Tuning a minibinder against a Kyrpidia protein, swap by swap

The target, a copper amine oxidase N-terminal domain-containing protein from Kyrpidia, or possibly one domain of it: MFTAGRAAYRLNGVSIAMDVAPYIRDGRMMVPLRYAAEALGMNGEGIAWDERDQCGALTKGSLSAIFTAGSTRLIARGVAVTMDVAPELVNGRLMLPACWVGLALNGYTYWDESAQEAIITSQW

The starting binder, 86 residues long: QETITAIVPKEPGKGFAARAESAEALPIAFMLSNFAKEYPGSRELAKMDAEELKELFREFLEEEGLSDFSIEAEDEEDYIELTFTN

Here is the predicted structure of the unmutated complex.
């Protein structure tokens, strides 16, 4: 569970510190690549960063997603789609639109108004 | 065949979530999710019953030229599950 402007998130009831806070860009919660993947139950082997191409790759089983800093082009499961917001680098971290991460990796993302938190989960 | 599964929670403020069952359905799943986010917000969706939800999304899909999708709804305890299939 992610809160804009807070450098910590909750994973299964446990608060985990982040080195960059989530924020809202163009109506989308932007979250760090590593922590979005962890929220979906991924490990470090499913997370890759390519410094030359400025892209982050996420692999969860047979599902994959490639996000590129500064580009609205997402390669999800081998299919190119255009996102409504581009990932960006903030303090060396790739910030991703949470809703697109969920769609690409068969997770769920939603906004909890009562808690004022963005949720990314692999289970409903 | 393209299939999208969506969850509409009955608890106000929980939002709409969609899952594309194939890569080819991802753009449509995003389109549905974006529409649901912009339609007066998740609070209004949570108040709708299965038939209201089917009609809402059917009208949207027809406007987008995707009238070949069928919509099924299953009314569960805490949410309504929608299945979009062409």

The site on the target combined a helical patch around W100 and L103, a strand running from Y108 to D112 with the loop beyond it, and the nearby R28, R77, V79 and W124. The binder met it mainly with its first helix, its first two strands and the loop between those strands. All structures and binding effects described here were computed, and none was observed in an experiment.

A script chose the swaps. Each variant was built on the best design so far, called the reference, and compared with it. Swapped residues always belong to the binder.

The first variant was K37R, in the binder's first helix. The lysine hydrogen-bonded to the backbone of target G27 and sat near the likewise positive R28. The swap was predicted to be tolerated. Arginine lost the hydrogen bond and kept the charge beside R28, which suggested that the bond had contributed little.

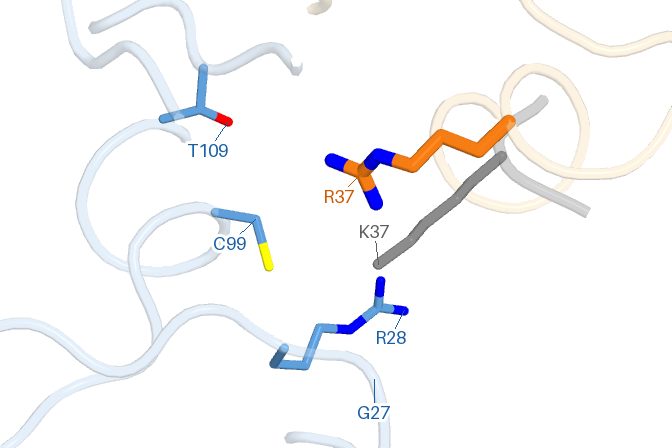
K37R near target G27, R28, C99 and T109, with the old side chain in gray, the new one in orange and target residues in blue. Each close-up shows one of several predicted models, with close polar atoms joined by dashes; the discussion ignores those that don't recur across predictions.

A18L enlarged an alanine on the second strand that only grazed target L103 and G107. Predicted binding was essentially unchanged. Leucine also reached target Y108 and T109, but all its contacts remained glancing, so the extra hydrocarbon probably buried little surface.

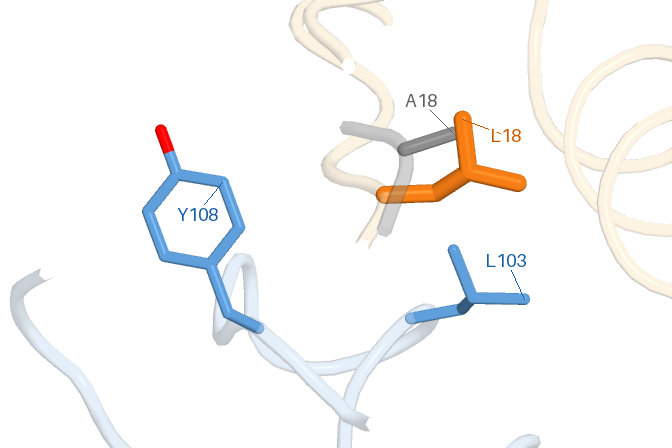
A18L beside target L103 and Y108.

G13H and R43K came together. The loop glycine made a backbone-to-backbone hydrogen bond with target E113, which R43 in the second helix just brushed. The pair scored level with the reference. Histidine kept the bond and rested against target E113 and S114, while K43 made no lasting contact. Binder G15 gained a backbone bond to target W111, and binder K14 lost its salt bridge to target D112, so the changes may have offset each other.

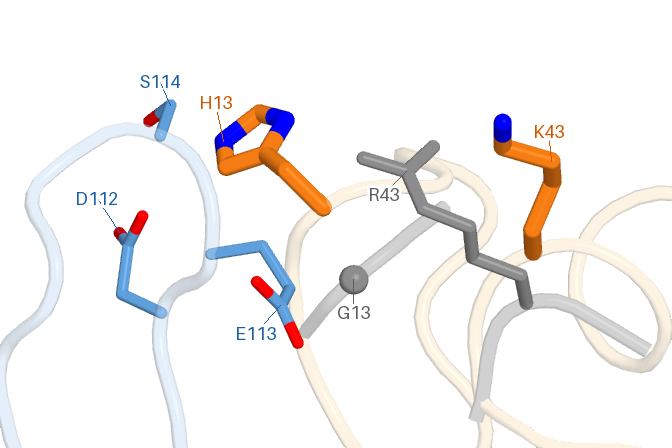
G13H and R43K, with target D112, E113 and S114.

S42N replaced a second-helix serine that lay just within reach of target E113. There was no predicted gain or loss. Asparagine had no stable partner on the target, and both the binder's K14 salt bridge and its K37 hydrogen bond disappeared. Neither of those polar links seemed essential.

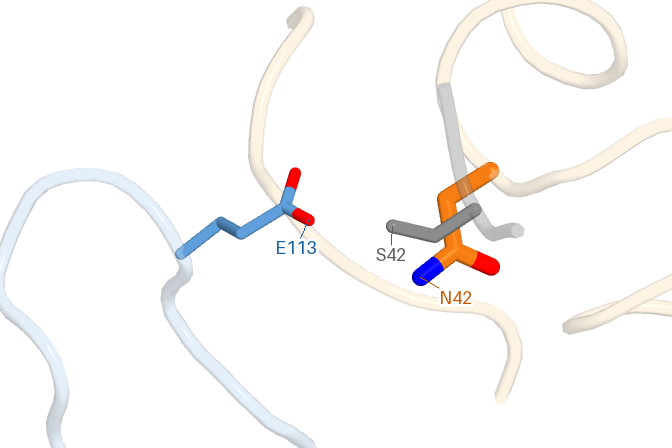
S42N near target E113.

I7D put a negative charge on the first strand, where isoleucine lay against target Y108 and W124. This was predicted to be tolerated. Aspartate hardly met either ring, binder Y79 left target W124, and the same K14 and K37 links were lost. However, binder A23, E24 and L26 picked up contacts with target A76, V79 and A104, respectively, which may have compensated.

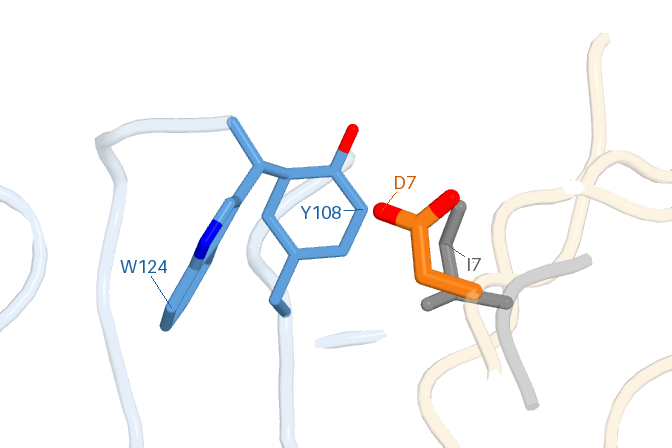
I7D with target Y108 and W124.

L26P and F30A both changed the first helix. Leucine rested on target L103, and phenylalanine on target D84, W100 and L103. The variant was predicted to bind worse, and its position on the target became uncertain. Proline tends to disrupt a helix, while alanine removes a large nonpolar surface. Either could have been responsible.

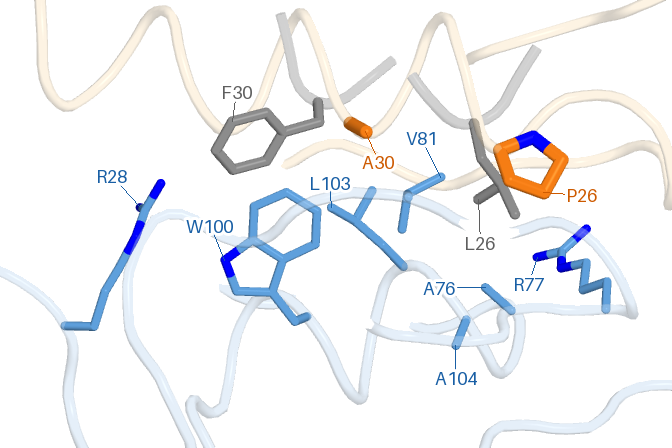
L26P and F30A among target R28, A76, R77, V81, W100, L103 and A104.

Next, R19I was paired with S42N. The arginine, on the second strand, lay against target N106, and the serine skimmed target E113. Predicted binding was weaker. The binder sat in a different pose, with I19 against target A80 and N42 without a steady partner. Since S42N alone had been neutral, suspicion fell on R19I, which put a short, branched hydrocarbon where a long polar side chain had met the target.

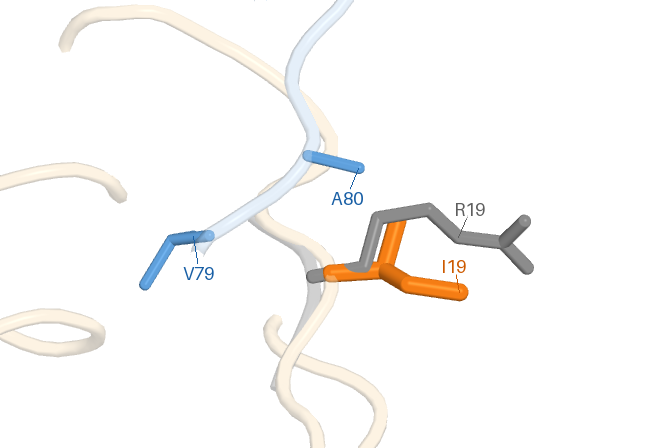
R19I near target V79 and A80, with the old binder laid onto the new pose.

A23S and F30E made the first helix more polar. The alanine nestled against target R77 and V79, while the phenylalanine covered target D84, W100 and L103. The result was a predicted loss, with no reliable placement of the binder. Glutamate would plausibly be a poor fit beside nonpolar side chains and an aspartate, but the serine's share could not be separated out.

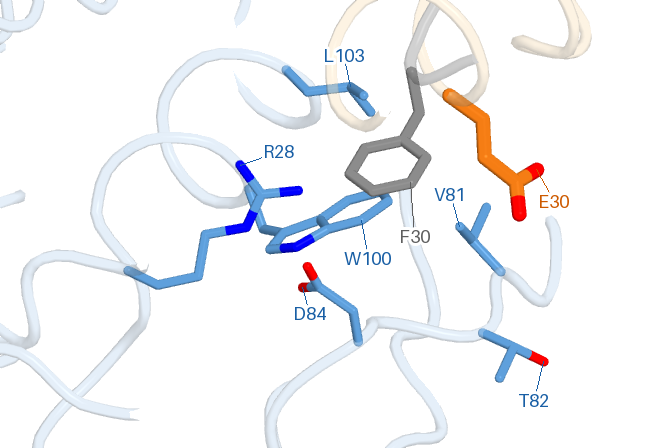
F30E with target R28, V81, T82, D84, W100 and L103.

A23F changed that same alanine, next to target R77 and V79, on its own. It was predicted to be damaging. No trustworthy arrangement of the complex emerged, so there were no new contacts to interpret. A space suited to a methyl group may have been too tight for a ring.

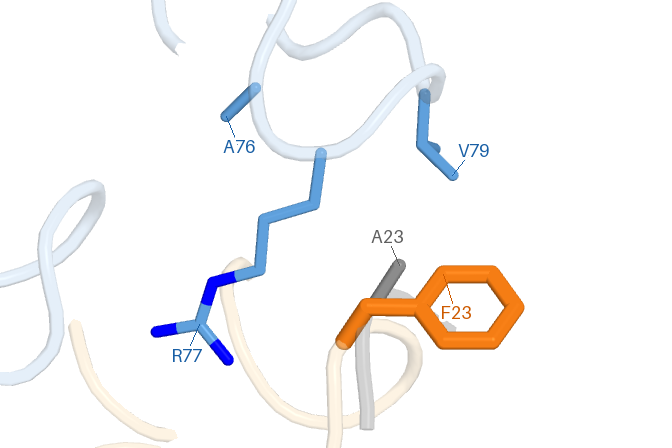
A23F beside target A76, R77 and V79.

A20K altered the second strand, where alanine made a backbone hydrogen bond with target R77. The predicted loss was large, and the binder could no longer be placed with confidence. Lysine has the same backbone, so its side chain was the likely problem, through crowding, repulsion from the target arginine, or both.

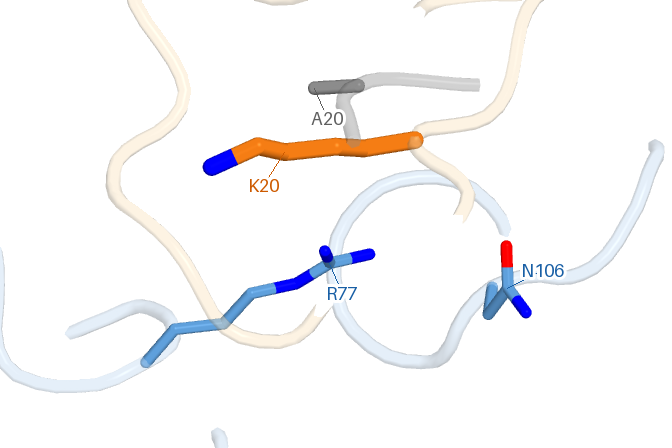
A20K near target R77 and N106.

A18P was combined with L26I. The strand alanine lightly touched target L103 and G107, and the helix leucine leaned on target L103. Together they were predicted to bind better, and this variant became the reference. Isoleucine contacted target W100 as well as L103, while proline added only faint contacts with target Y108 and T109. A closer nonpolar fit or a stiffer backbone could each have helped, but neither swap was tried alone.

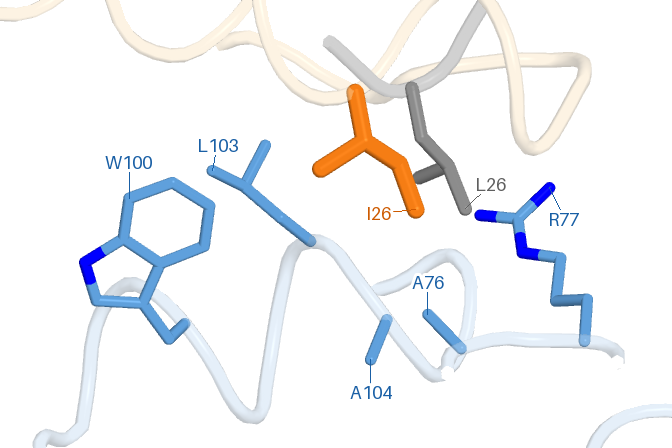
L26I among target A76, R77, W100, L103 and A104.

G13S and F16M were both in the loop between the first two strands. Glycine had its backbone bond to target E113, and phenylalanine skimmed target T109 and Y110. The pair brought a predicted gain and was carried forward. Serine kept the backbone bond, added hydrogen bonds to target D112 and S114, and rested against S114. Binder G15 bonded to the backbone of target W111, while binder K14 let go of target D112. Methionine remained as peripheral as phenylalanine, making the serine the more visible explanation, though this variant could not divide the credit.

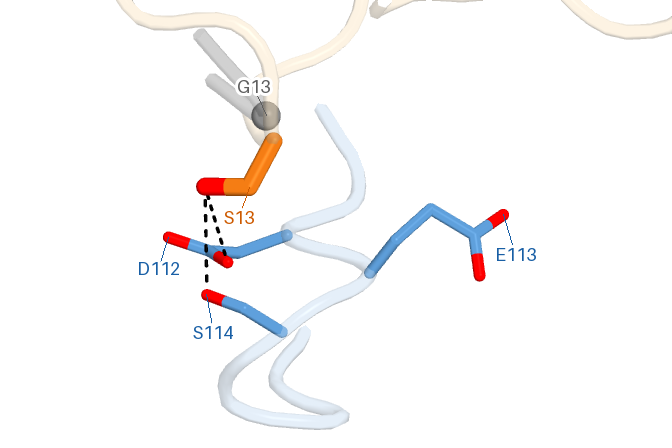
G13S with target D112, E113 and S114.

K14M removed the charge from the neighboring loop residue, which lay along target Y110. It was inferior by the score. Methionine touched target Y110 and W124, and binder P9 also reached Y110, but binder S13 lost its hydrogen bonds to target D112 and S114. The added nonpolar contact apparently did not pay for disturbing that polar network.

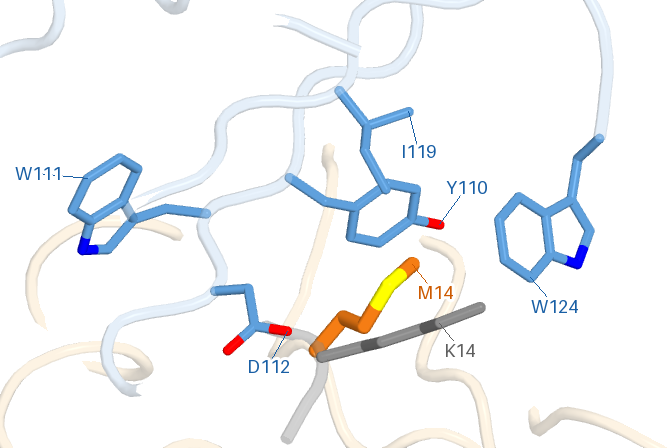
K14M with target Y110, W111, D112, I119 and W124.

A23L and Y79W enlarged two side chains, the helix alanine against target R77 and V79 and a fourth-strand tyrosine against target W124. Predicted binding was much weaker. Both new residues kept the old partners, but binder P27 came away from target V81. Leucine may have propped the helix off the surface, consistent with the A23F result, although the tryptophan could also have contributed.

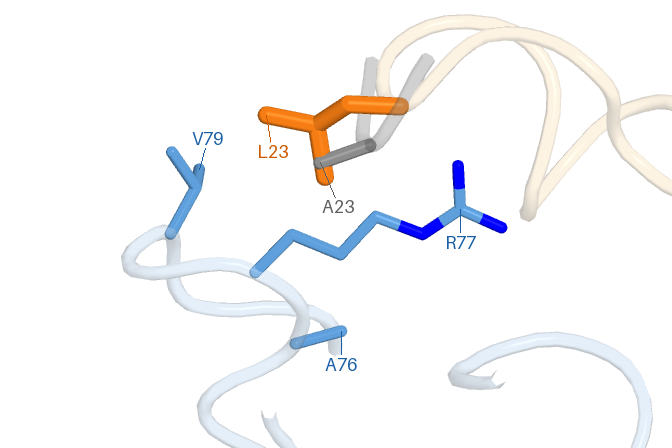
A23L beside target A76, R77 and V79.

F30M replaced the helix phenylalanine, which in this reference touched target R28, D84, W100 and L103. The swap was predicted to be tolerated, and the reference stood. Methionine gave up R28 and D84, kept W100 and L103, and reached target C99. A sizable nonpolar side chain seemed to be enough here, even without a ring.

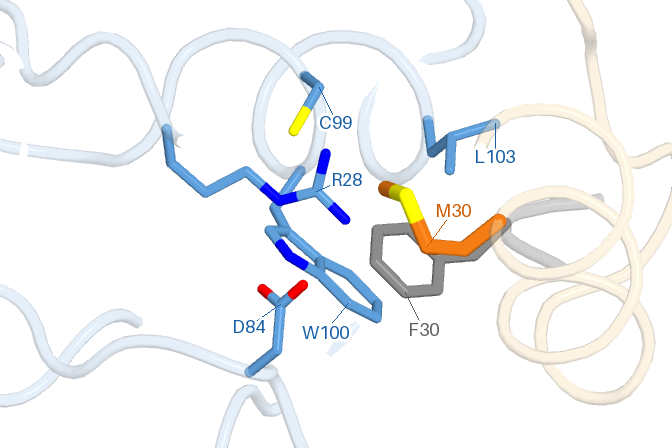
F30M among target R28, D84, C99, W100 and L103.

E21Q neutralized a glutamate in the loop before the first helix, in only marginal contact with target R77. It was predicted to be advantageous and gave a new reference. Residue 21 now made a backbone hydrogen bond with R77. Losing a negative charge near arginine might sound costly, but the glutamate had formed no salt bridge, and glutamine perhaps let the loop settle closer.

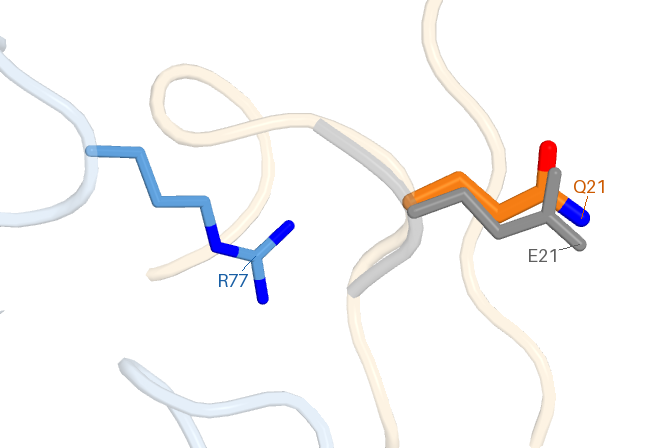
E21Q beside target R77.

S13G restored the original glycine, removing the serine that hydrogen-bonded to target D112 and S114. Predicted binding was weaker. The backbone bond to target E113 survived and binder K14 regained its salt bridge, but binder G15 lost its bond to target W111. This single swap showed that serine mattered in this design, probably because its hydroxyl held the loop against the target better than the salt bridge did.

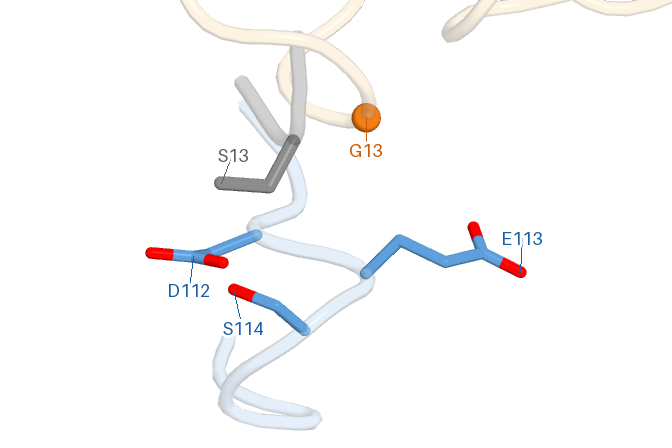
S13G with target D112, E113 and S114.

S13G was then paired with L32I, removing the same serine bonds and changing a first-helix leucine that had no steady contact with the target. This variant was predicted to bind worse than the reference. The loop changed as it had with S13G alone, and I32 likewise found no partner. Binder P18 settled against target L103, but that apparently could not replace the serine's bonds.

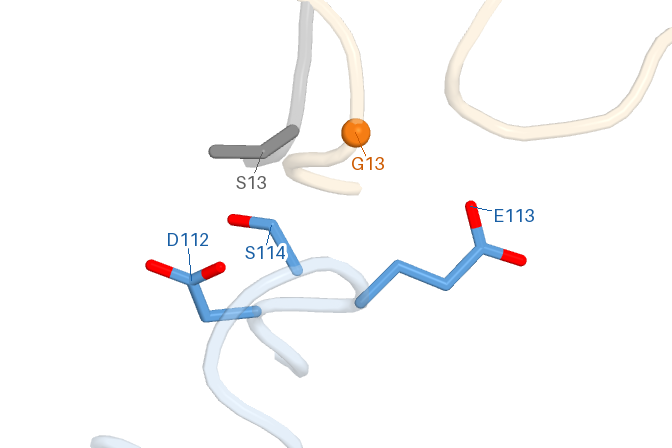
S13G, from the variant with L32I, near target D112, E113 and S114.

The best design overall was the E21Q variant, which carried G13S, F16M, A18P, E21Q and L26I. It was predicted to bind far better than the start, and its interface was modelled with confidence.

Its sequence: QETITAIVPKEPSKGMAPRAQSAEAIPIAFMLSNFAKEYPGSRELAKMDAEELKELFREFLEEEGLSDFSIEAEDEEDYIELTFTN

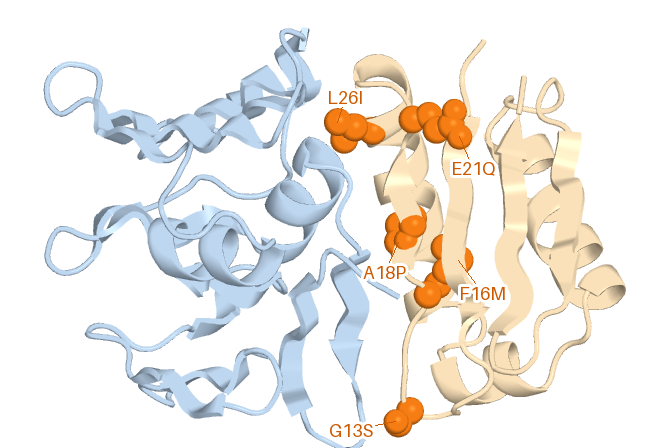
The whole final complex, with the target in pale blue, the binder in pale orange and side chains that differ from the start as orange spheres.

For this target, the predictions favored nonpolar side chains on the binder's first helix, facing target W100 and L103. Position 30 did equally well with phenylalanine or methionine, and isoleucine at 26 was favored in company with proline at 18. Variants with alanine or glutamate at 30, or proline at 26, fared worse, though always with a second swap present. Near target R77 and V79, the predictions favored alanine at 20 and 23 and glutamine at 21, and argued against lysine at 20 or bulk at 23.

In the loop, they favored serine at 13 for its hydrogen bonds to target D112 and S114, with lysine at 14 and the backbone of G15 paired with target W111. Arginine at 19, which ended up hydrogen-bonded to target N106 and Y108, also looked worth keeping. Positions 7, 37, 42 and 43 accepted the swaps tried. Larger side chains gave no dependable predicted benefit, whereas a snug helix and a well-anchored loop marked the best design.